The target is a bacterial zinc finger DksA/TraR C4-type domain-containing protein.

Target sequence: MQYPKNLLQPIWEYLKKLETDLLTRKKQIAKEDPFADTARLNDNADDGTEAAEQFGHDQAEAMKGETEGVLSRVRGAMKRIDEGVYGKCMACGSMIDTDRLGIDPTAELCLSCAKKNNK

Starting nanobody, numbered sequentially along the chain: EVQLVESGGGLVQPGGSLTLSCAASGSTLIISYMAWYRQAPGKKRELVAGITSFGFTNYMDSVKGRFTISRDNAKNSVYLQMNSLRAEDTAVYYCTAIKLTGDPDELDEYWGQGTLVTVSS

The predicted pose of the binder on its target:
């Protein structure tokens, strides 16, 4: 059993836009990474500048990882819509509540199965 | 992370109107749901209205028809238009946001500091 197309269409459109925005965000994070300017990295900056550059790079790597994780879930949700199984819990097969999907449109599990996997 | 700053609270007469605003900053691209809660003195905090990134809204029964939630995804902001205000609407109003994570079983929830709305003649 699958949700009606009138519910799925706005969800799919949001997920597609979010995919695009996440890809743009990845590019922006890479551009703002202090390590993106290799000429500056080679200039023998003092200890304070080098520490600030390392801190900025570590932040960029964390944000990139977070962005990639969400991107993977977004693509998974869109694939499930295309395959006609969106909203079906991947563990037990029950329908995921619409309130849960409204909050997290990438959800794969109903609430009870999600609790089981967290422990 | 995400920081939420509310504004627009104040003193208003019964039957009056206010618009609350909440601006999100930080890692805001992946905020999936934003909402307004309120808490009156001596009462439990209650959900007033919520809105998803794809435009679906929900309201508590006592505010339907009087309050309107809206969202500007480009500005990462949510608004609560409050019309026909009543004394029982007096409360501190809190903006909330839920951010998606890469972990399928986890959501990050964020809260603002609150803005006071007083409805009194």
């Amino acid at each position: 059993m699958q949700y009606p197309k009138n519910l799925l269409q706005p969800i799919w459109e949001y997920l597609k836009k979010l995919e695009t925005d996440l890809l743009t965000r990845k590019k922006q994070i890479a551009k703002e990474d202090p390590f993106a300017d290799t000429a500056r990295l080679n200039d023998n900056a003092d200890d304070g500048t080098e520490a600030a550059e390392q801190f900025g790079h570590d932040q960029a790597e964390a944000m990139k990882g977070e962005t990639e994780g969400v991107l993977s879930r977004v693509r998974g949700a869109m694939k499930r819509i295309d395959e006609g199984v969106y909203g079906k819990c991947m563990a037990c097969g029950s329908m995921i509540d619409t309130d849960r999907l409204g909050i997290d449109p990438t959800a794969e599990l109903c609430l009870s199965c999600a609790k089981k996997n967290n422990k | 992370e995400v920081q939420l700053v509310e504004s627009g609270g104040g003193l208003v007469q019964p039957g009056g109107s206010l618009t609350l605003s909440c601006a999100a900053s930080g890692s805001t691209l992946i905020i999936s749901y934003m909402a307004w809660y309120r808490q009156a003195p001596g009462k439990k905090r209650e959900l007033v209205a919520g809105i998803t990134s794809f435009g679906f809204t929900n309201y508590m029964d006592s505010v339907k028809g009087r309050f309107t939630i809206s969202r500007d995804n480009a500005k990462n902001s949510v608004y609560l238009q409050m019309n026909s205000l009543r004394a029982e609407d007096t409360a501190v109003y809190y903006c909330t946001a839920i951010k998606l994570t890469g972990d399928p079983d986890e959501l990050d929830e964020y809260w603002g500091q609150g803005t006071l709305v007083t409805v009194s003649s």

Binding has not been measured; all structures and effects described here are computed predictions.

## Variant 1: S32Y + L107Y

In the starting nanobody, S32 in CDR1 hydrogen-bonds to the backbone of target I103, and L107 in CDR3 rests against target D104. Swapping both for tyrosine is predicted to weaken binding greatly. The variant has no reliable placement on the target. The rings may crowd this target loop, though their effects cannot be separated.

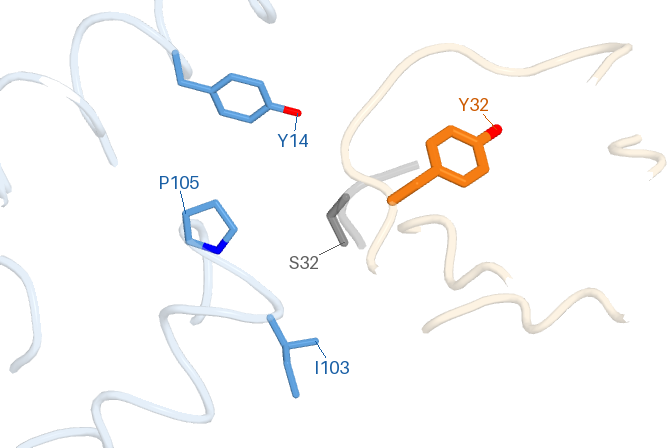
S32Y beside target Y14, I103 and P105, with the old side chain gray, the new one orange and target residues blue. These views use one predicted model apiece and draw its polar contacts as dashes; the text counts only contacts that most of the models share.

## Variant 2: L100P + L107Y

Both binder leucines sit in CDR3 and touch target D104, and L100 also reaches target V70. The pair is expected to reduce affinity sharply against the current lead, still the starting design. The binding geometry is uncertain. Proline gives up much of a hydrophobic side chain and restricts the backbone, so it may distort CDR3, but the tyrosine could also be responsible.

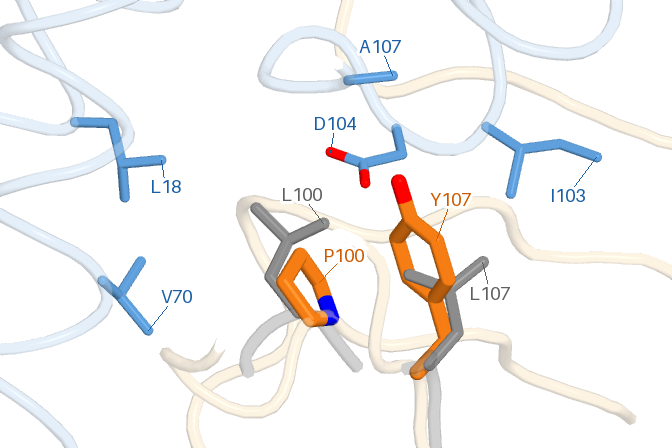
L100P + L107Y laid onto the lead's pose, near target V70, I103 and D104.

## Variant 3: T101I + D105N

In CDR3, T101 only grazes target V70 and R73, while D105 contacts target N118. Together the swaps are predicted to be very harmful. No new contacts can be assigned, and the modest old ones do not explain so large a loss.

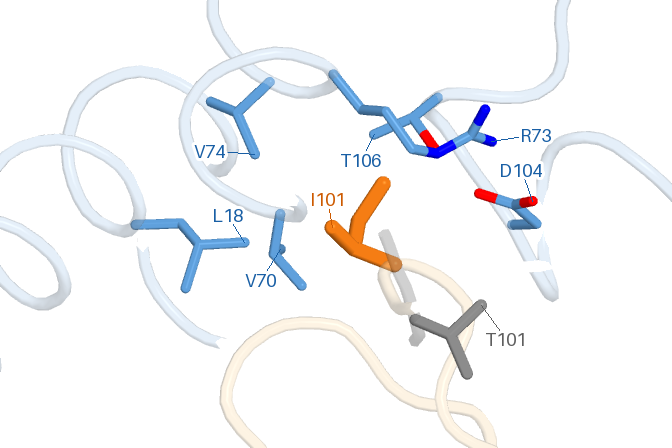
T101I overlaid on the lead's pose, with target V70, R73 and D104.

## Variant 4: S32M

This swap alone removes the CDR1 serine that bonds to the main chain of target I103. A large drop in affinity is expected, and the modelled complex becomes unreliable. Methionine has no hydroxyl and is probably too long for a position so close to the target backbone.

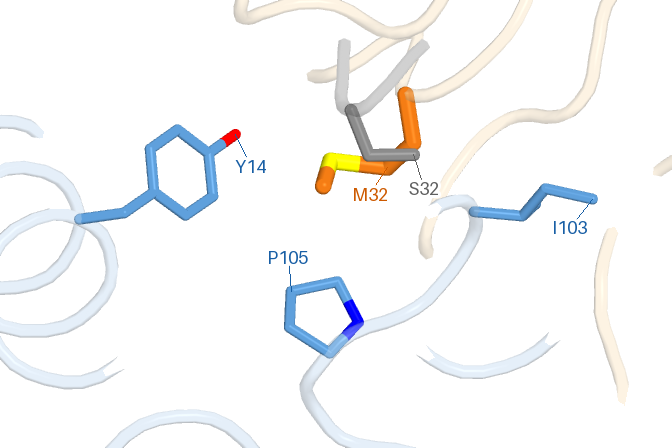
S32M with target Y14, I103 and P105.

## Variant 5: S27E + L107K

S27 in CDR1 has no consistent partner on the target, whereas binder L107 leans on target D104. Making both charged is predicted to weaken binding severely. No trustworthy arrangement emerges. L107K is the likelier cause because it alters an existing contact, but neither swap is isolated.

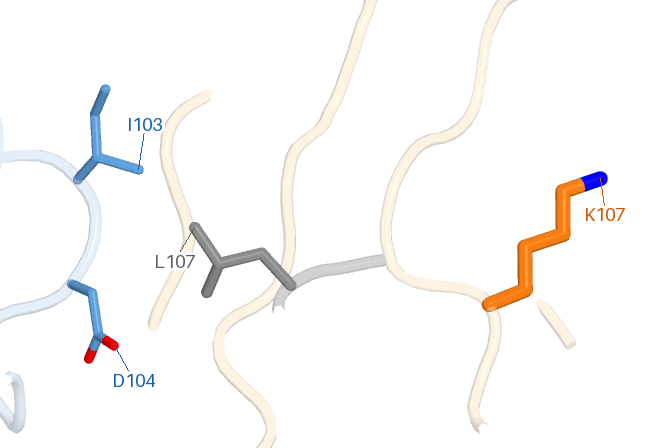
L107K placed on the lead's pose, beside target I103 and D104.

## Variant 6: S32F

Phenylalanine replaces binder S32, the hydrogen-bond partner of target I103. The swap is predicted to be highly harmful, and it leaves the nanobody's position unresolved. As with methionine, added bulk and the missing hydroxyl are plausible causes.

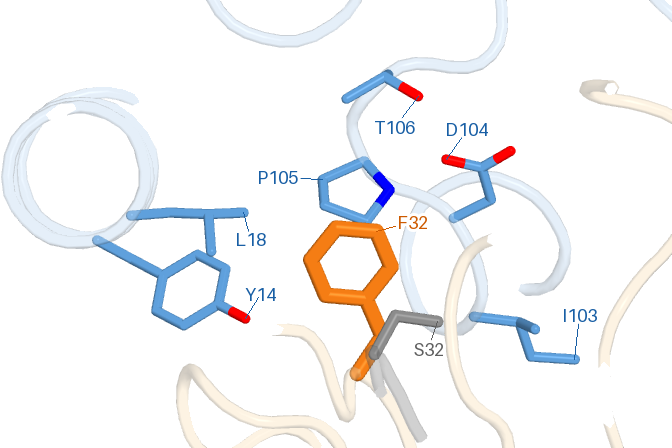
S32F among target Y14, L18, I103 and P105.

## Variant 7: S32F + L107Y

These swaps change the binder's contacts with two neighboring target residues, I103 for the serine and D104 for the leucine. Affinity is expected to fall far below that of the current lead. There is no dependable complex to inspect. S32F is already very harmful alone in the predictions, so little can be learned about L107Y.

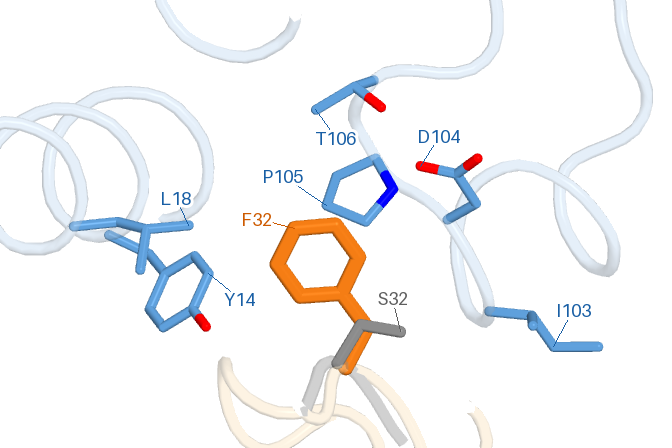
S32F from this pair, with target Y14, L18, I103 and D104.

## Variant 8: L29Q + F54W

L29 in CDR1 lies along a target helix at D21, L22 and R25. F54 in CDR2 sits between target I11 and Y14 on one side and G102 and P105 on the other. The combination is predicted to weaken binding drastically, and its contacts are uncertain. Glutamine may give up nonpolar packing, and tryptophan may overfill the space that holds phenylalanine.

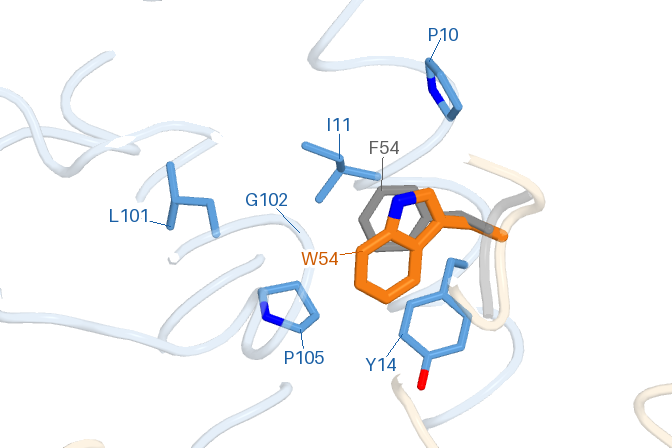
F54W superimposed on the lead's pose, among target I11, Y14, G102 and P105.

## Variant 9: L29N

Only binder L29 changes, at its contact with target D21, L22 and R25. Asparagine is expected to reduce affinity. The variant cannot be placed with confidence, but a shorter, polar side chain probably covers target L22 and the nonpolar stem of R25 less well.

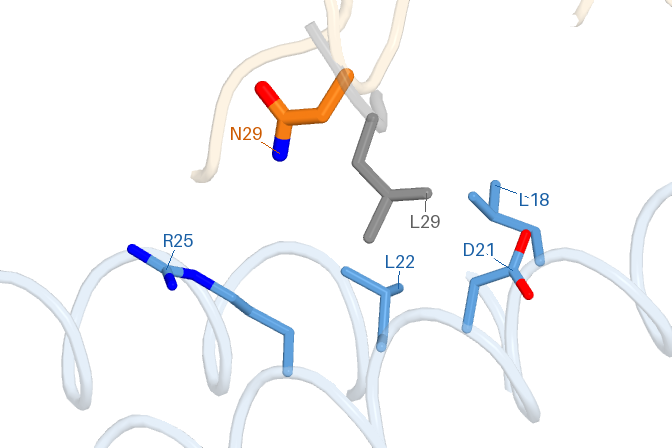
L29N facing target L18, D21, L22 and R25.

## Variant 10: Y33F + S53I

Y33 in CDR1 touches target I103, and S53 in CDR2 touches target Y14. This pair is predicted to be harmful, with no clear binding geometry. Phenylalanine keeps the ring while isoleucine adds branched bulk, so crowding near target Y14 is one possible explanation.

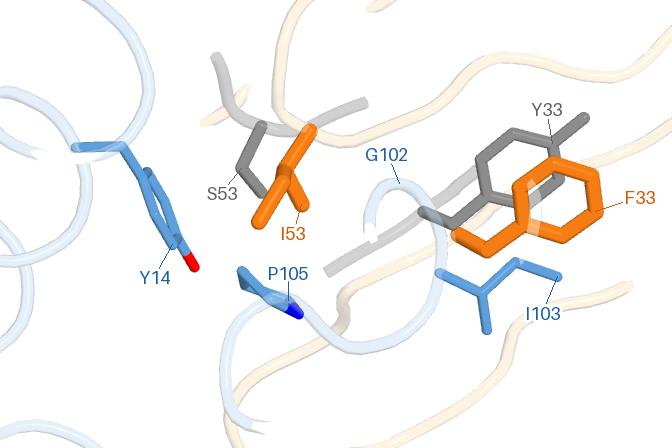
Y33F + S53I with target Y14, G102, I103 and P105.

## Variant 11: S32N

Binder S32, bonded to the backbone of target I103, becomes another polar residue. Much weaker binding is predicted, and the complex is poorly defined. Asparagine can form hydrogen bonds, which suggests that polarity is not enough and that serine's small size and bond geometry matter.

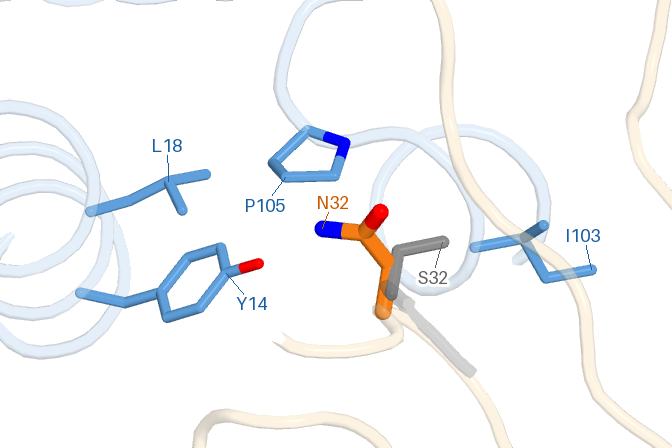
S32N laid onto the lead's pose, near target Y14, L18, I103 and P105.

## Variant 12: L29K

Lysine takes the place of the CDR1 leucine lying against target D21, L22 and R25. It is predicted to weaken binding, and no new contacts can be trusted. Although lysine could in principle pair with target D21, it also brings positive charge toward R25. Read alongside L29N, this points to a preference for a hydrophobic side chain.

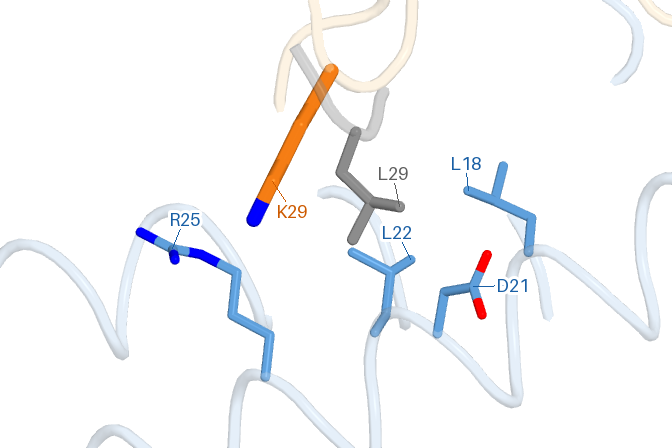
L29K beside target L18, D21, L22 and R25.

## Variant 13: L107N

Binder L107, which rests on target D104, changes on its own. The swap is expected to reduce affinity greatly. The nanobody's placement becomes doubtful. Leucine's nonpolar shape may fit against the target loop or support CDR3, a reading that also suits the pairs containing L107Y or L107K.

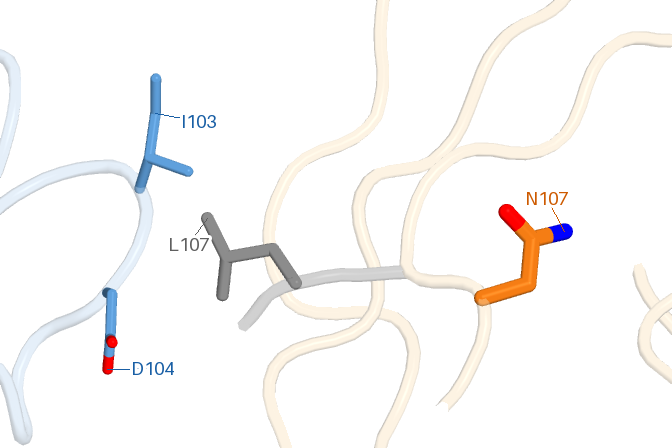
L107N overlaid on the lead's pose, with target I103 and D104.

## Variant 14: I98L + P104F

In CDR3, I98 contacts target I103 and P104 contacts target R73. The two swaps are predicted to be harmful. The resulting interface is uncertain. Losing proline may loosen the loop, or leucine may fit differently against target I103, and this variant cannot distinguish the two.

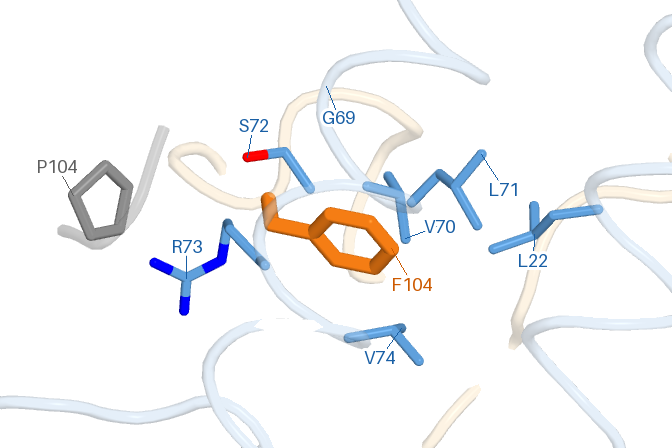
P104F placed on the lead's pose, near target G69, V70, S72 and R73.

## Variant 15: I30L

I30 in CDR1 spans two target helices by touching L22 and V70. Leucine here is expected to enhance affinity, and this variant becomes the current lead.

Binder L30 keeps both partners, while the salt bridge from binder K99 to target E66 disappears. The contacts alone do not explain the gain. Moving the side-chain branch one carbon away from the backbone may let the same hydrophobic volume settle more comfortably.

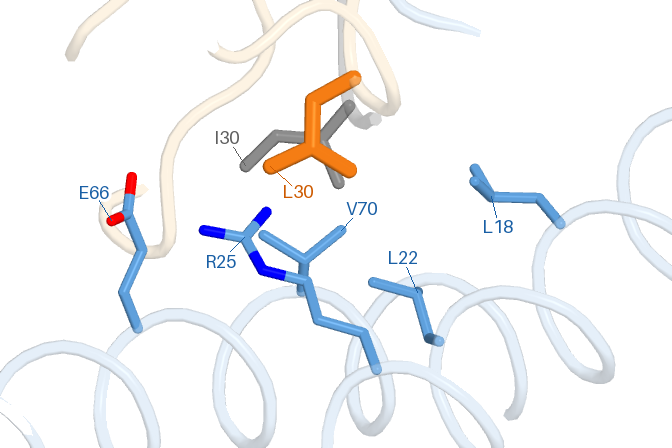
I30L among target L18, L22, R25, E66 and V70.

## Variant 16: K99R + D103R

In CDR3 of the lead carrying I30L, K99 has no stable target contact and D103 just brushes target R73. Two arginines are predicted to strengthen binding, and both are carried forward.

Binder R99 forms a salt bridge with target E66, and the backbone of binder R103 hydrogen-bonds to target R73. Elsewhere, binder D105 gains a salt bridge with target R100. Arginine's reach and broad charged group may engage the glutamate more steadily than lysine does. The other new contacts suggest a shift in CDR3, so the credit stays with the pair.

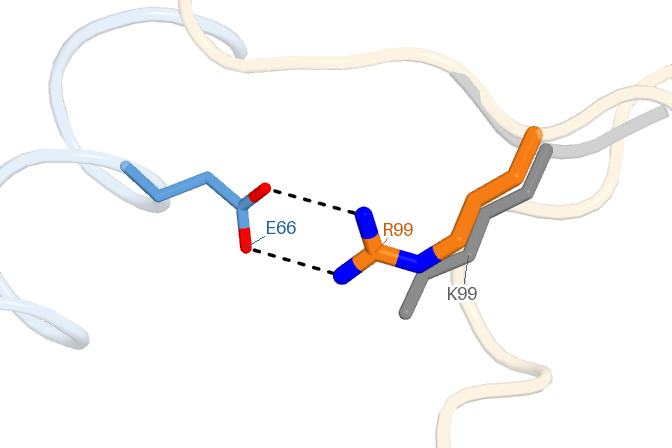
K99R with target E66.

## Variant 17: Y33F + I98N

Binder Y33 and I98 both press against target I103, from CDR1 and CDR3 respectively. Changing them together is predicted to be helpful, so both swaps join the current lead.

F33 and N98 still touch target I103. Binder L100 regains contact with target V70, and binder D105 now meets target E108 and hydrogen-bonds to the backbone of target L109. The slightly smaller side chains may let CDR3 seat better. Y33F also appears in variant 10, so it is tolerated in at least this setting, but its own contribution remains unknown.

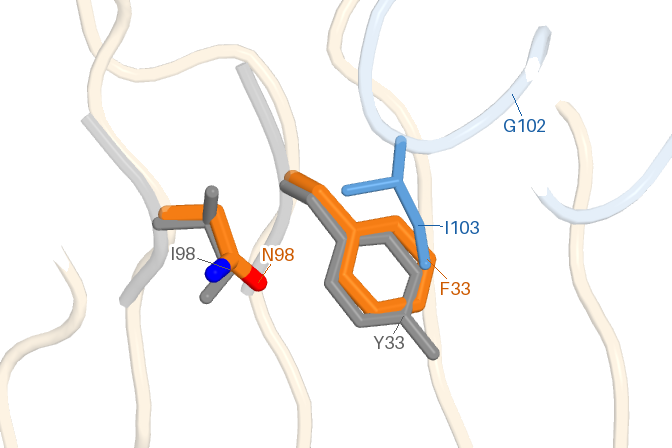
Y33F + I98N beside target G102 and I103.

## Variant 18: S32Y + E106S

In the current lead, S32 bonds to the backbone of target I103, and E106 in CDR3 uses its own backbone to bond to target R73. The swaps are expected to reduce affinity steeply and are not kept. No credible binding geometry remains. Crowding by tyrosine would match the single swaps at binder position 32, although E106S may contribute.

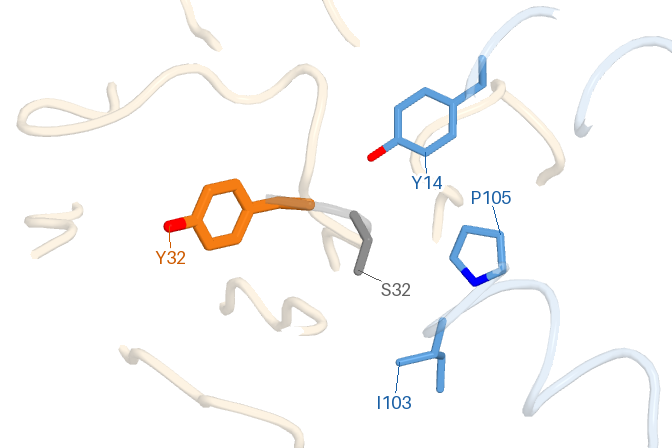
S32Y superimposed on the lead's pose, near target Y14, I103 and P105.

## Final design

Variant 17 is the best overall, carrying I30L + Y33F + I98N + K99R + D103R. It is predicted to bind far more strongly than the starting nanobody.

Final sequence: EVQLVESGGGLVQPGGSLTLSCAASGSTLLISFMAWYRQAPGKKRELVAGITSFGFTNYMDSVKGRFTISRDNAKNSVYLQMNSLRAEDTAVYYCTANRLTGRPDELDEYWGQGTLVTVSS

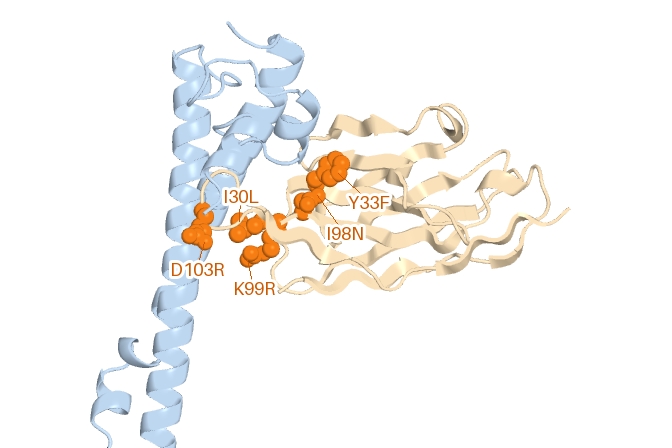
The whole final complex, with the target pale blue, the binder pale orange and side chains that differ from the start as orange spheres.

## What the predictions favor

The modelled interface centers on target G102 to P105 and the nearby helices. The clearest preferences are a small serine at binder position 32, bonding to the backbone of target I103, and leucine at 107 against target D104. Binder F33 and N98 are favored as a pair around target I103.

Along the helices, the predictions favor leucines at binder 29 and 30, which in the final design cover target L18, D21, R25 and V70. In CDR2, aromatic F54 and F56 lie over target L7, P10, I11 and Y14, with small S53 alongside, though no single swap tests these.

In CDR3, the predictions favor arginines at 99 and 103 together. Binder R99 pairs with target E66 and binder D105 with target R100, despite like charges near both. The backbone at binder 101, 103 and 106 holds target R73, suggesting that loop shape matters too.

The predictions argue against larger side chains at binder 32 and polar or charged replacements at 29 and 107. With less certainty, since the evidence comes from pairs, they also disfavor added bulk at 53 or 54, adding or removing CDR3 prolines, and T101I + D105N.